Q: A loop methionine lies amid the site where an antibody Fv is modelled on bacterial small redox-active disulfide protein 2.

The target is: MQIKILGSGCKKCVTLGENTQAALASLGLEADVLKVTDFAEIAAHGVMSTPALAIDDKVVSVGKVLSADEVAALLKAR

The starting Fv is: VH: QVQLVQSGAEVKKPGASVKVSCKASGYDIADLIINWVRQAPGQGLEWMGWIIVRLGITNYAQKVQGRVTMTADTSTSTAYMDLRSLRSDDTAVYYCARYEFHDDVFIMDVWGQGTTVTVSS VL: DIVMTQTPLSLSVTPGQPASISCKSSQSLDHPYVPILLYWYLQKPGQPPQLLIYKLSNRFSGVPDRFSGSGSGTDFTLKISRVEAEDVGIYYCMQTDKGKSTFGQGTKVEIK

Co-folded model of the target and the binder:
């Protein structure tokens, strides 16, 4: 499973990344978590607002800092 | 400071093609996403599509899909919009506009001056 | 495609009076985990469009605080608390969904 954090690397992106790691830990899941900071690659995913979260190349959230519980819910629903 | 300077007015017959240019200065066009937006006389704005210049990836409005090609030449810092099979209702002012990444979103903050394309018999 | 419908199409306003422009989308712009990417542009006579509002309610740099945007679901509003002569032009709402943008038809604002 591959998870992408799309955004400029700002504080919001860091927080989303931390919440994603916490969600993975709470579910006992393993994933490669990648940071995508290049604006052209961000736009190429169809992302028009950051931070964004993608799970196996499916964008599941844009423009919000999801809590660990919200990320966990999205991981379960996949 | 980024400026977008467009090519001059064009007069075309139905069935022809037009290629409008948009030259960027003050920035490397390879770092830009260029939108194309048109405006028919007395009408509103119509988004046509964009190009992610560095990746060559395009996204076209459904209405012009199949008739439009958006390209760029990074060596001349110029984006192009090529519209084929022209009809009289393609008569419009054609604008290029860059996306800027601002406050976590993309905005169209810099616009070219516009290029008038007239399609008439 | 999402259709954006503006009302009214034309306003004639006495200087110093408020103005309000409605923009309706054909589909809800409210989605779980997706913010509303709604924009307002002003096209002054003889000029290309200029950005006023992004992300529903954020004023772009240099835009006076008499301009405000609001709304949710399918219903969005631009308000001008006191219209000035320099505010004359055509106002457009615009949405972006997965990178595809659509504009409203425009609302022409004139001074009486």
């Amino acid at each position: 499973m591959q998870i992408k954090i799309l955004g400029s690397g700002c504080k919001k992106c860091v927080t989303l990344g931390e919440n994603t790691q916490a969600a993975l830990a709470s579910l006992g899941l393993e994933a490669d978590v990648l940071k995508v900071t290049d604006f052209a690659e961000i736009a190429a995913h169809g992302v028009m607002s950051t931070p964004a979260l993608a799970i196996d190349d499916k964008v599941v959230s844009v423009g919000k800092v999801l809590s660990a519980d919200e990320v966990a819910a999205l991981l379960k629903a996949r | 400071q980024v400026q977008l300077v467009q090519s001059g007015a064009e007069v075309k017959k139905p069935g022809a093609s037009v290629k409008v240019s948009c030259k960027a200065s003050g920035y490397d066009i390879a770092d830009l996403i260029i939108n194309w937006v048109r405006q028919a006389p007395g009408q509103g704005l119509e988004w046509m599509g964009w190009i992610i210049v560095r990746l060559g990836i395009t996204n076209y409005a459904q209405k012009v899909q199949g008739r439009v090609t958006m390209t760029a030449d990074t060596s001349t810092s110029t984006a192009y919009m090529d519209l084929r099979s022209l009809r009289s209702d393609d008569t419009a002012v054609y604008y290029c506009a860059r996306y800027e990444f601002h406050d976590d979103v993309f905005i169209m903050d810099v616009w070219g001056q516009g290029t008038t394309v007239t399609v008439s018999s | 495609d999402i259709v954006m419908t503006q009302t009214p199409l034309s306003l004639s306003v006495t200087p110093g009076q408020p103005a309000s422009i409605s923009c309706k989308s054909s589909q809800s712009l409210d989605h779980p985990y997706v913010p509303i990417l709604l924009y307002w542009y002003l096209q002054k006579p003889g000029q290309p469009p200029q950005l006023l509002i992004y992300k529903l309610s954020n004023r772009f740099s240099g835009v006076p605080d008499r301009f405000s945007g609001s709304g949710s679901g399918t219903d969005f509003t631009l308000k001008i608390s006191r219209v000035e002569a320099e505010d004359v032009g055509i106002y457009y709402c615009m949405q972006t969904d997965k990178g595809k943008s659509t504009f409203g038809q425009g609302t022409k604002v004139e001074i009486k």

How should I read the comparisons?

A: All structures and binding effects here are computed, not measured. Each candidate is compared with the template, the best design so far. Numbering is sequential along each chain. Binder residues are marked VH or VL, and unmarked residues are the target's.

Q: VH Asp104 salt-bridges Lys12 and hydrogen-bonds Ser49 and Thr50, while VL Tyr33 rests against Ser61, Leu66, Glu70 and Leu74. Do VH D104S and VL Y33E improve affinity?

A: No, predicted affinity is poorer. The serine keeps only a backbone bond to Thr50, and the glutamate touches only Lys64. Losing the charge pair and the aromatic packing may both matter.

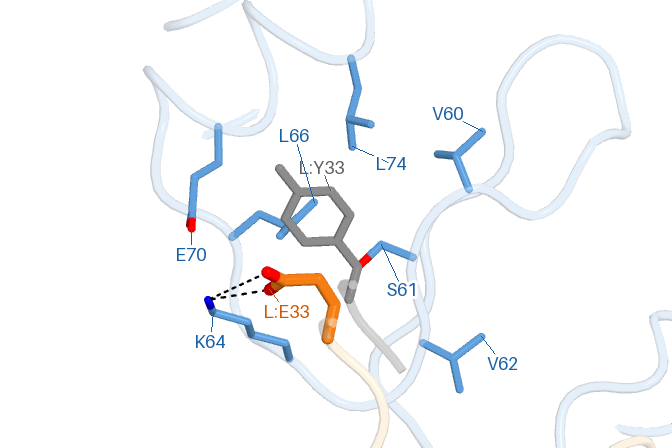
VL Y33E near Ser61, Lys64 and Leu66, with the old side chain gray, the new orange and target residues blue. Only one of the repeated predictions is pictured each time, with dashes for its possible hydrogen bonds; the text counts only contacts that most of the models share.

Q: VH Arg54 salt-bridges Asp38, and VL Val34 touches Val62. Would VH R54N with VL V34I strengthen the grip?

A: No, the modelled grip is far weaker, and no reliable pose emerges. Neutral asparagine cannot replace the salt bridge, which may contribute.

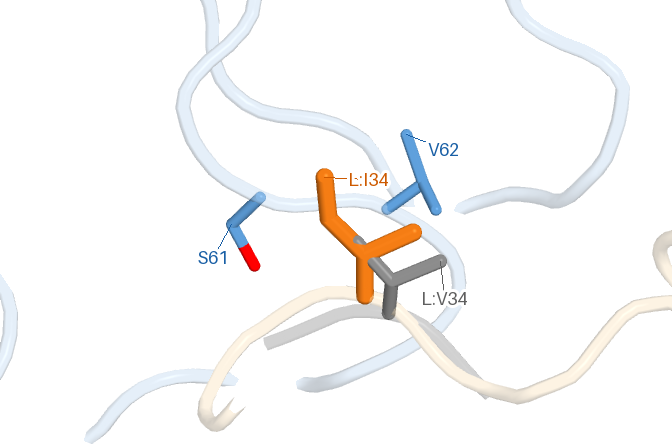
VL V34I beside Ser61 and Val62.

Q: Suppose VH L55K and D104G replace the leucine against Ala40 and Glu41 and the aspartate paired with Lys12. What happens?

A: Binding probably weakens greatly. The placement is too uncertain to read contacts, but glycine removes a charge partner and may loosen the loop.

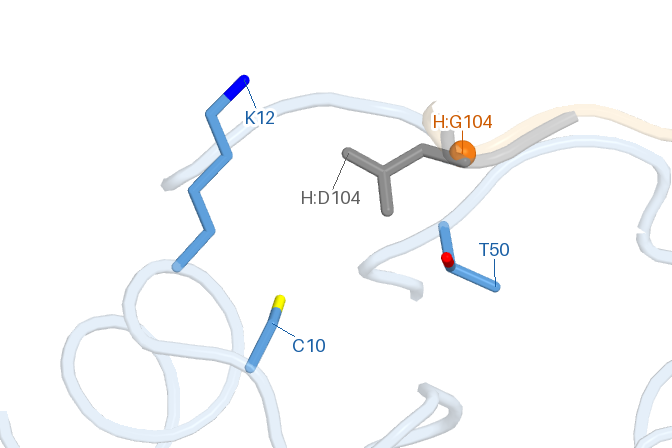
VH D104G near Cys10, Lys12 and Thr50.

Q: VH R54Y changes Asp38's partner, and VL L37Y a leucine against Met48 and Ser49. Will the target be bound less tightly?

A: Yes, far less tightly in the prediction, with no dependable pose. Lost charge or crowding near Met48 could be responsible.

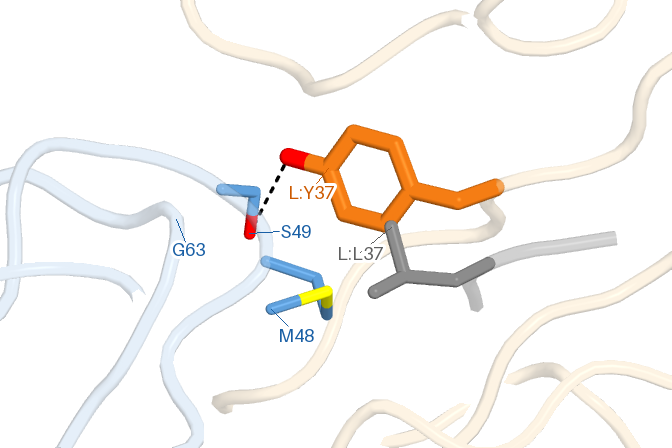
VL L37Y near Met48, Ser49 and Gly63.

Q: VH Ile57 grazes Ala44, and VL Val34 meets Val62. Do VH I57P and VL V34L give better affinity?

A: No, computed affinity is poorer. The leucine still meets Val62, but the proline has no lasting contact, and backbone bonds to Met48 and Val62 disappear. Either mutation might shift the fit.

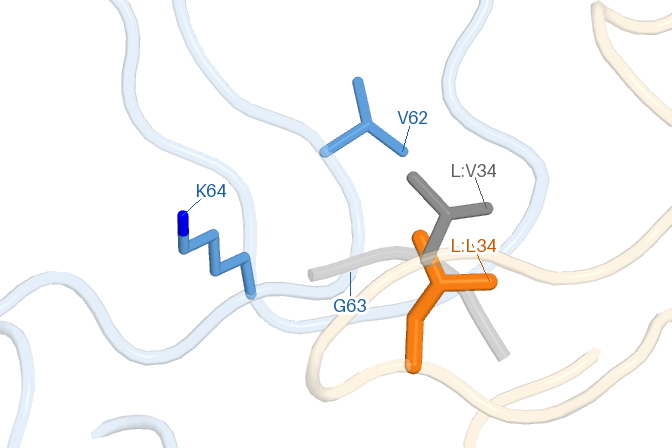
VL V34L near Val62, Gly63 and Lys64, with the old binder laid onto the new pose.

Q: VH Val105 touches Ser49, and VL Tyr33 covers the Leu66 and Leu74 patch. Would VH V105L with VL Y33W strengthen the grip?

A: No, predicted binding stays roughly where it is, so the template stands. Both replacements keep the old packing, which may explain the tie. Hydrogen bonds to Ser61 and Lys64 appear, while VL Leu37 loses Met48.

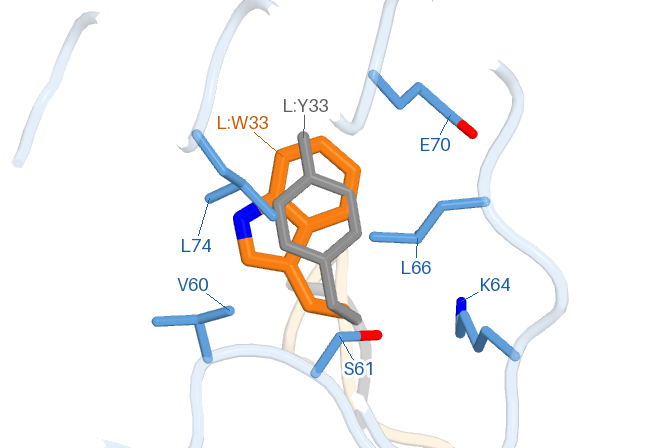
VL Y33W among Ser61, Leu66, Glu70 and Leu74.

Q: VL Pro32 has no stable contact, and VL Val34 lies against Val62. What happens with VL P32K and V34T?

A: Binding likely improves, and this candidate becomes the template. The lysine only brushes Lys64 and the threonine keeps Val62, so contacts do not explain the gain.

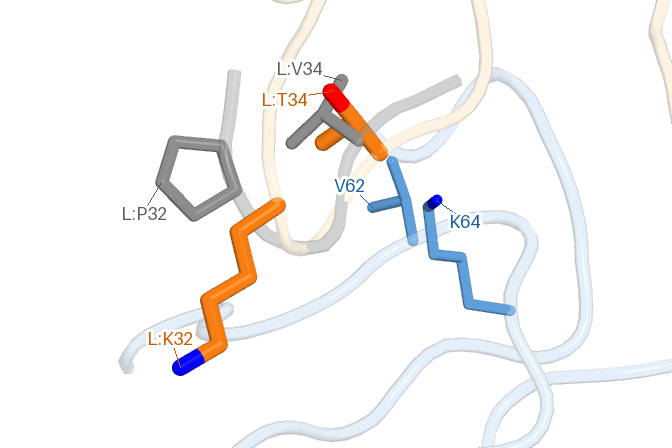
VL P32K and V34T near Val62 and Lys64.

Q: VH Ile33 now skims Phe39 and Ala43, while VL Tyr33 meets Ser61, Leu66 and Leu74. Is binding less tight after VH I33W and VL Y33W?

A: Yes, less tight, as modelled. VL Trp33 adds Glu70 and VH Trp33 reaches Ala43 and Met48, but other binder residues lose packing on Ala43, Ser49 and Thr50. The bulky VH tryptophan may displace its neighbours, though its effect is not isolated.

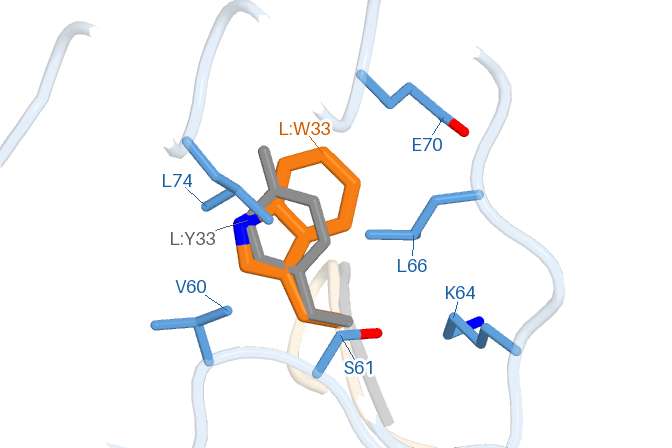
VL Y33W beside Ser61, Leu66, Glu70 and Leu74.

Q: VH Tyr99 lies against Met48, and VH Phe101 against Phe39 and Thr50. Do VH Y99A and F101A improve affinity?

A: No, predicted affinity is far poorer. Neither alanine holds a contact, suggesting that methyl groups are too short to cover this largely hydrophobic surface.

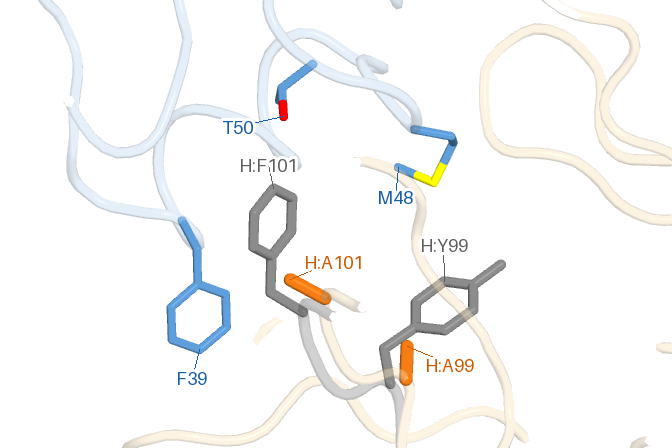
VH Y99A and F101A near Phe39, Met48 and Thr50.

Q: VL Thr96 also touches Met48. Would VL T96S strengthen the grip?

A: No, it weakens the computed grip. Serine scarcely reaches Met48, so threonine's methyl group probably supplies useful packing.

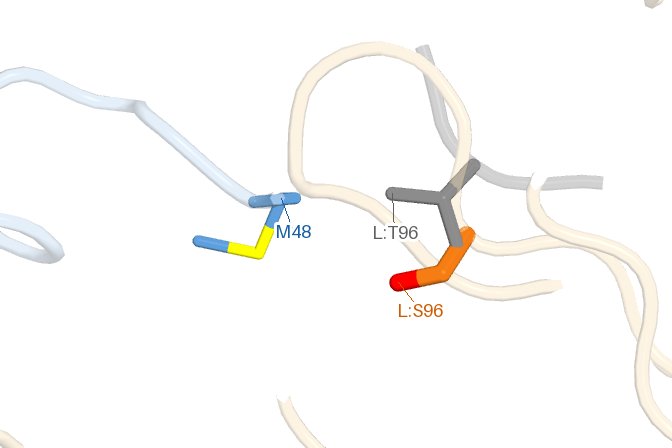
VL T96S beside Met48.

Q: Suppose VH L55Y and F101I replace the leucine on Ala40 and Glu41 and the ring on Phe39 and Thr50. What follows?

A: Binding probably weakens. The tyrosine retains the packing and hydrogen-bonds Asp38, but the isoleucine misses Thr50, and VL Leu37 loses Ser49. Those losses may outweigh the added bond.

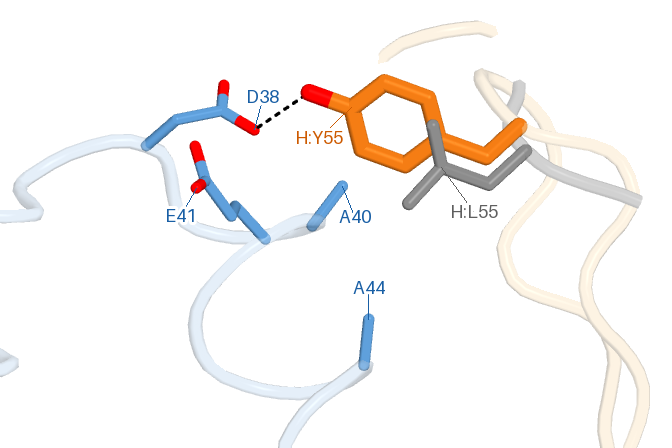
VH L55Y near Asp38, Ala40 and Glu41.

Q: VH Glu100 makes no persistent target contact. Will the target be bound less tightly after VH E100G?

A: No, more tightly by prediction, and the mutation joins the template. Glycine makes no steady contact either, so the effect seems indirect, perhaps letting the flanking VH Tyr99 and VH Phe101 settle better.

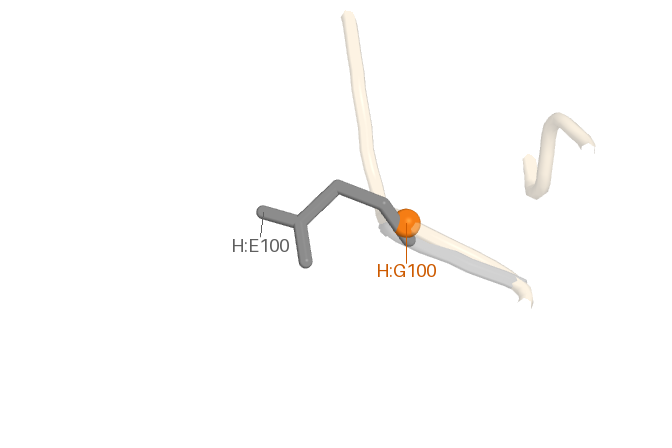
VH E100G, with no target residue close enough to draw.

Q: Do VH R54F and Y99R, replacing the partners of Asp38 and Met48, give better affinity?

A: No, expected affinity is much poorer. The phenylalanine holds no contact and the arginine only grazes Met48. The likely cost is both a salt bridge and a ring against methionine.

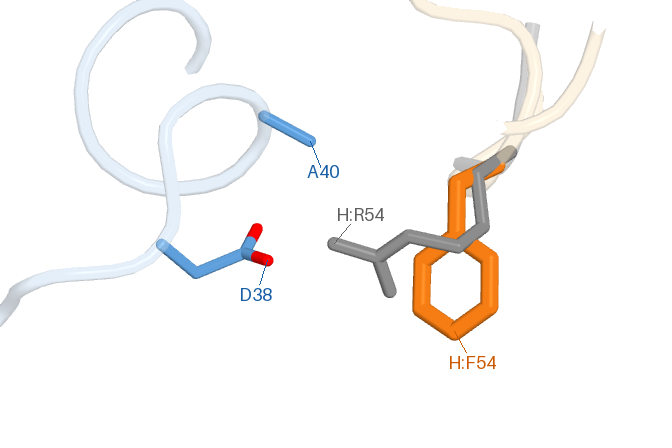
VH R54F near Asp38 and Ala40.

Q: VH Ile52 nestles against helix residues Ala40, Ala43 and Ala44. Would VH I52Y strengthen the grip?

A: No, it sharply weakens the modelled grip. Tyrosine hydrogen-bonds Asp38 and trades Ala43 for Glu41. VH Ile33 and VH Trp50 gain helix contacts, but VH Leu55 loses Ala40 and Glu41. The ring seems too large to preserve the close fit.

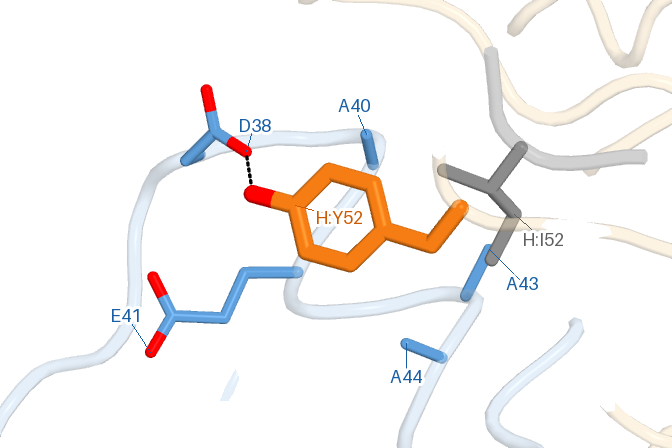
VH I52Y among Asp38, Ala40, Glu41, Ala43 and Ala44.

Q: VH Phe101 covers Phe39 and Thr50, while VL Gly99 brushes Gly46 and Met48. What happens with VH F101W and VL G99P?

A: Binding probably weakens. Tryptophan keeps both contacts, proline brushes only Gly46, and VL Leu37 loses Ser49. Extra bulk or a stiffer backbone could be the cause.

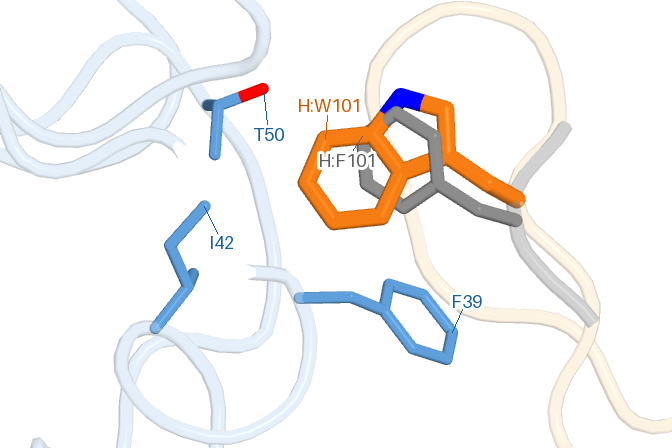
VH F101W near Phe39, Ile42 and Thr50.

Q: VL Thr34 touches Val62, and VL Pro35 touches Val62 and Gly63. Is the target held less tightly after VL T34Y and P35E?

A: No, more tightly in the model, and both enter the template. Tyrosine lies along Val60, Ser61 and Val62 and hydrogen-bonds the Val59 backbone. Glutamate keeps Gly63 and bonds to Ser49 and the Val62 backbone, while VL His31 gains a bond to Lys64. Broader strand coverage may help, as may the backbone NH that proline lacks.

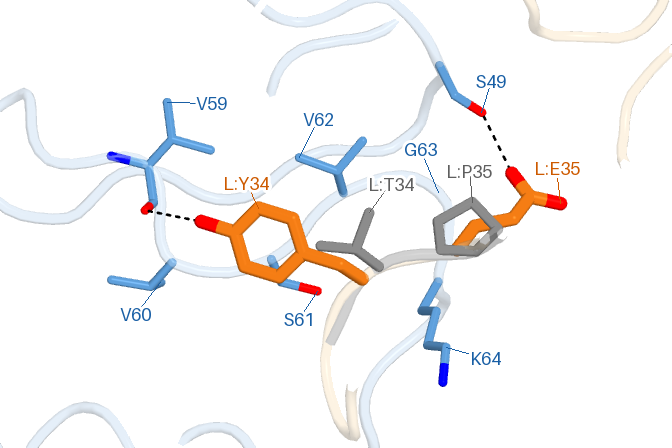
VL T34Y and P35E near Ser49 and Val59 through Lys64.

Q: Which design is best overall?

A: The one carrying VH E100G and VL P32K, V34Y and P35E. Its predicted binding is far better than the starting design's, and its interface is modelled with confidence.

Its sequence is: VH: QVQLVQSGAEVKKPGASVKVSCKASGYDIADLIINWVRQAPGQGLEWMGWIIVRLGITNYAQKVQGRVTMTADTSTSTAYMDLRSLRSDDTAVYYCARYGFHDDVFIMDVWGQGTTVTVSS VL: DIVMTQTPLSLSVTPGQPASISCKSSQSLDHKYYEILLYWYLQKPGQPPQLLIYKLSNRFSGVPDRFSGSGSGTDFTLKISRVEAEDVGIYYCMQTDKGKSTFGQGTKVEIK

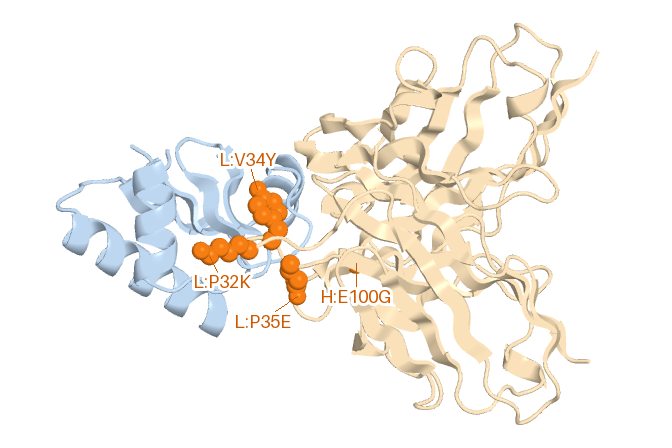
The final complex, with the target pale blue, the binder pale orange and side chains changed from the start as orange spheres.

Q: What does this target want from a binder?

A: The predictions favor aromatic rings at VH 99, 101 and 106 over Met48 and Phe39, supported by VL Leu37 and VL Thr96. They favor aliphatic VH Ile52 and VH Leu55 against the helix, with VH Arg54 and VH Asp104 pairing with Asp38 and Lys12. Along the strand, they favor aromatics at VL 33 and 34 together with hydrogen-bonding VL Glu35. Glycine suits VH 100 without steady contact.

They disfavor trimming the side chains around Met48 or putting a large ring at VH 52. Every candidate that removes either salt bridge also fares worse, though always alongside another mutation.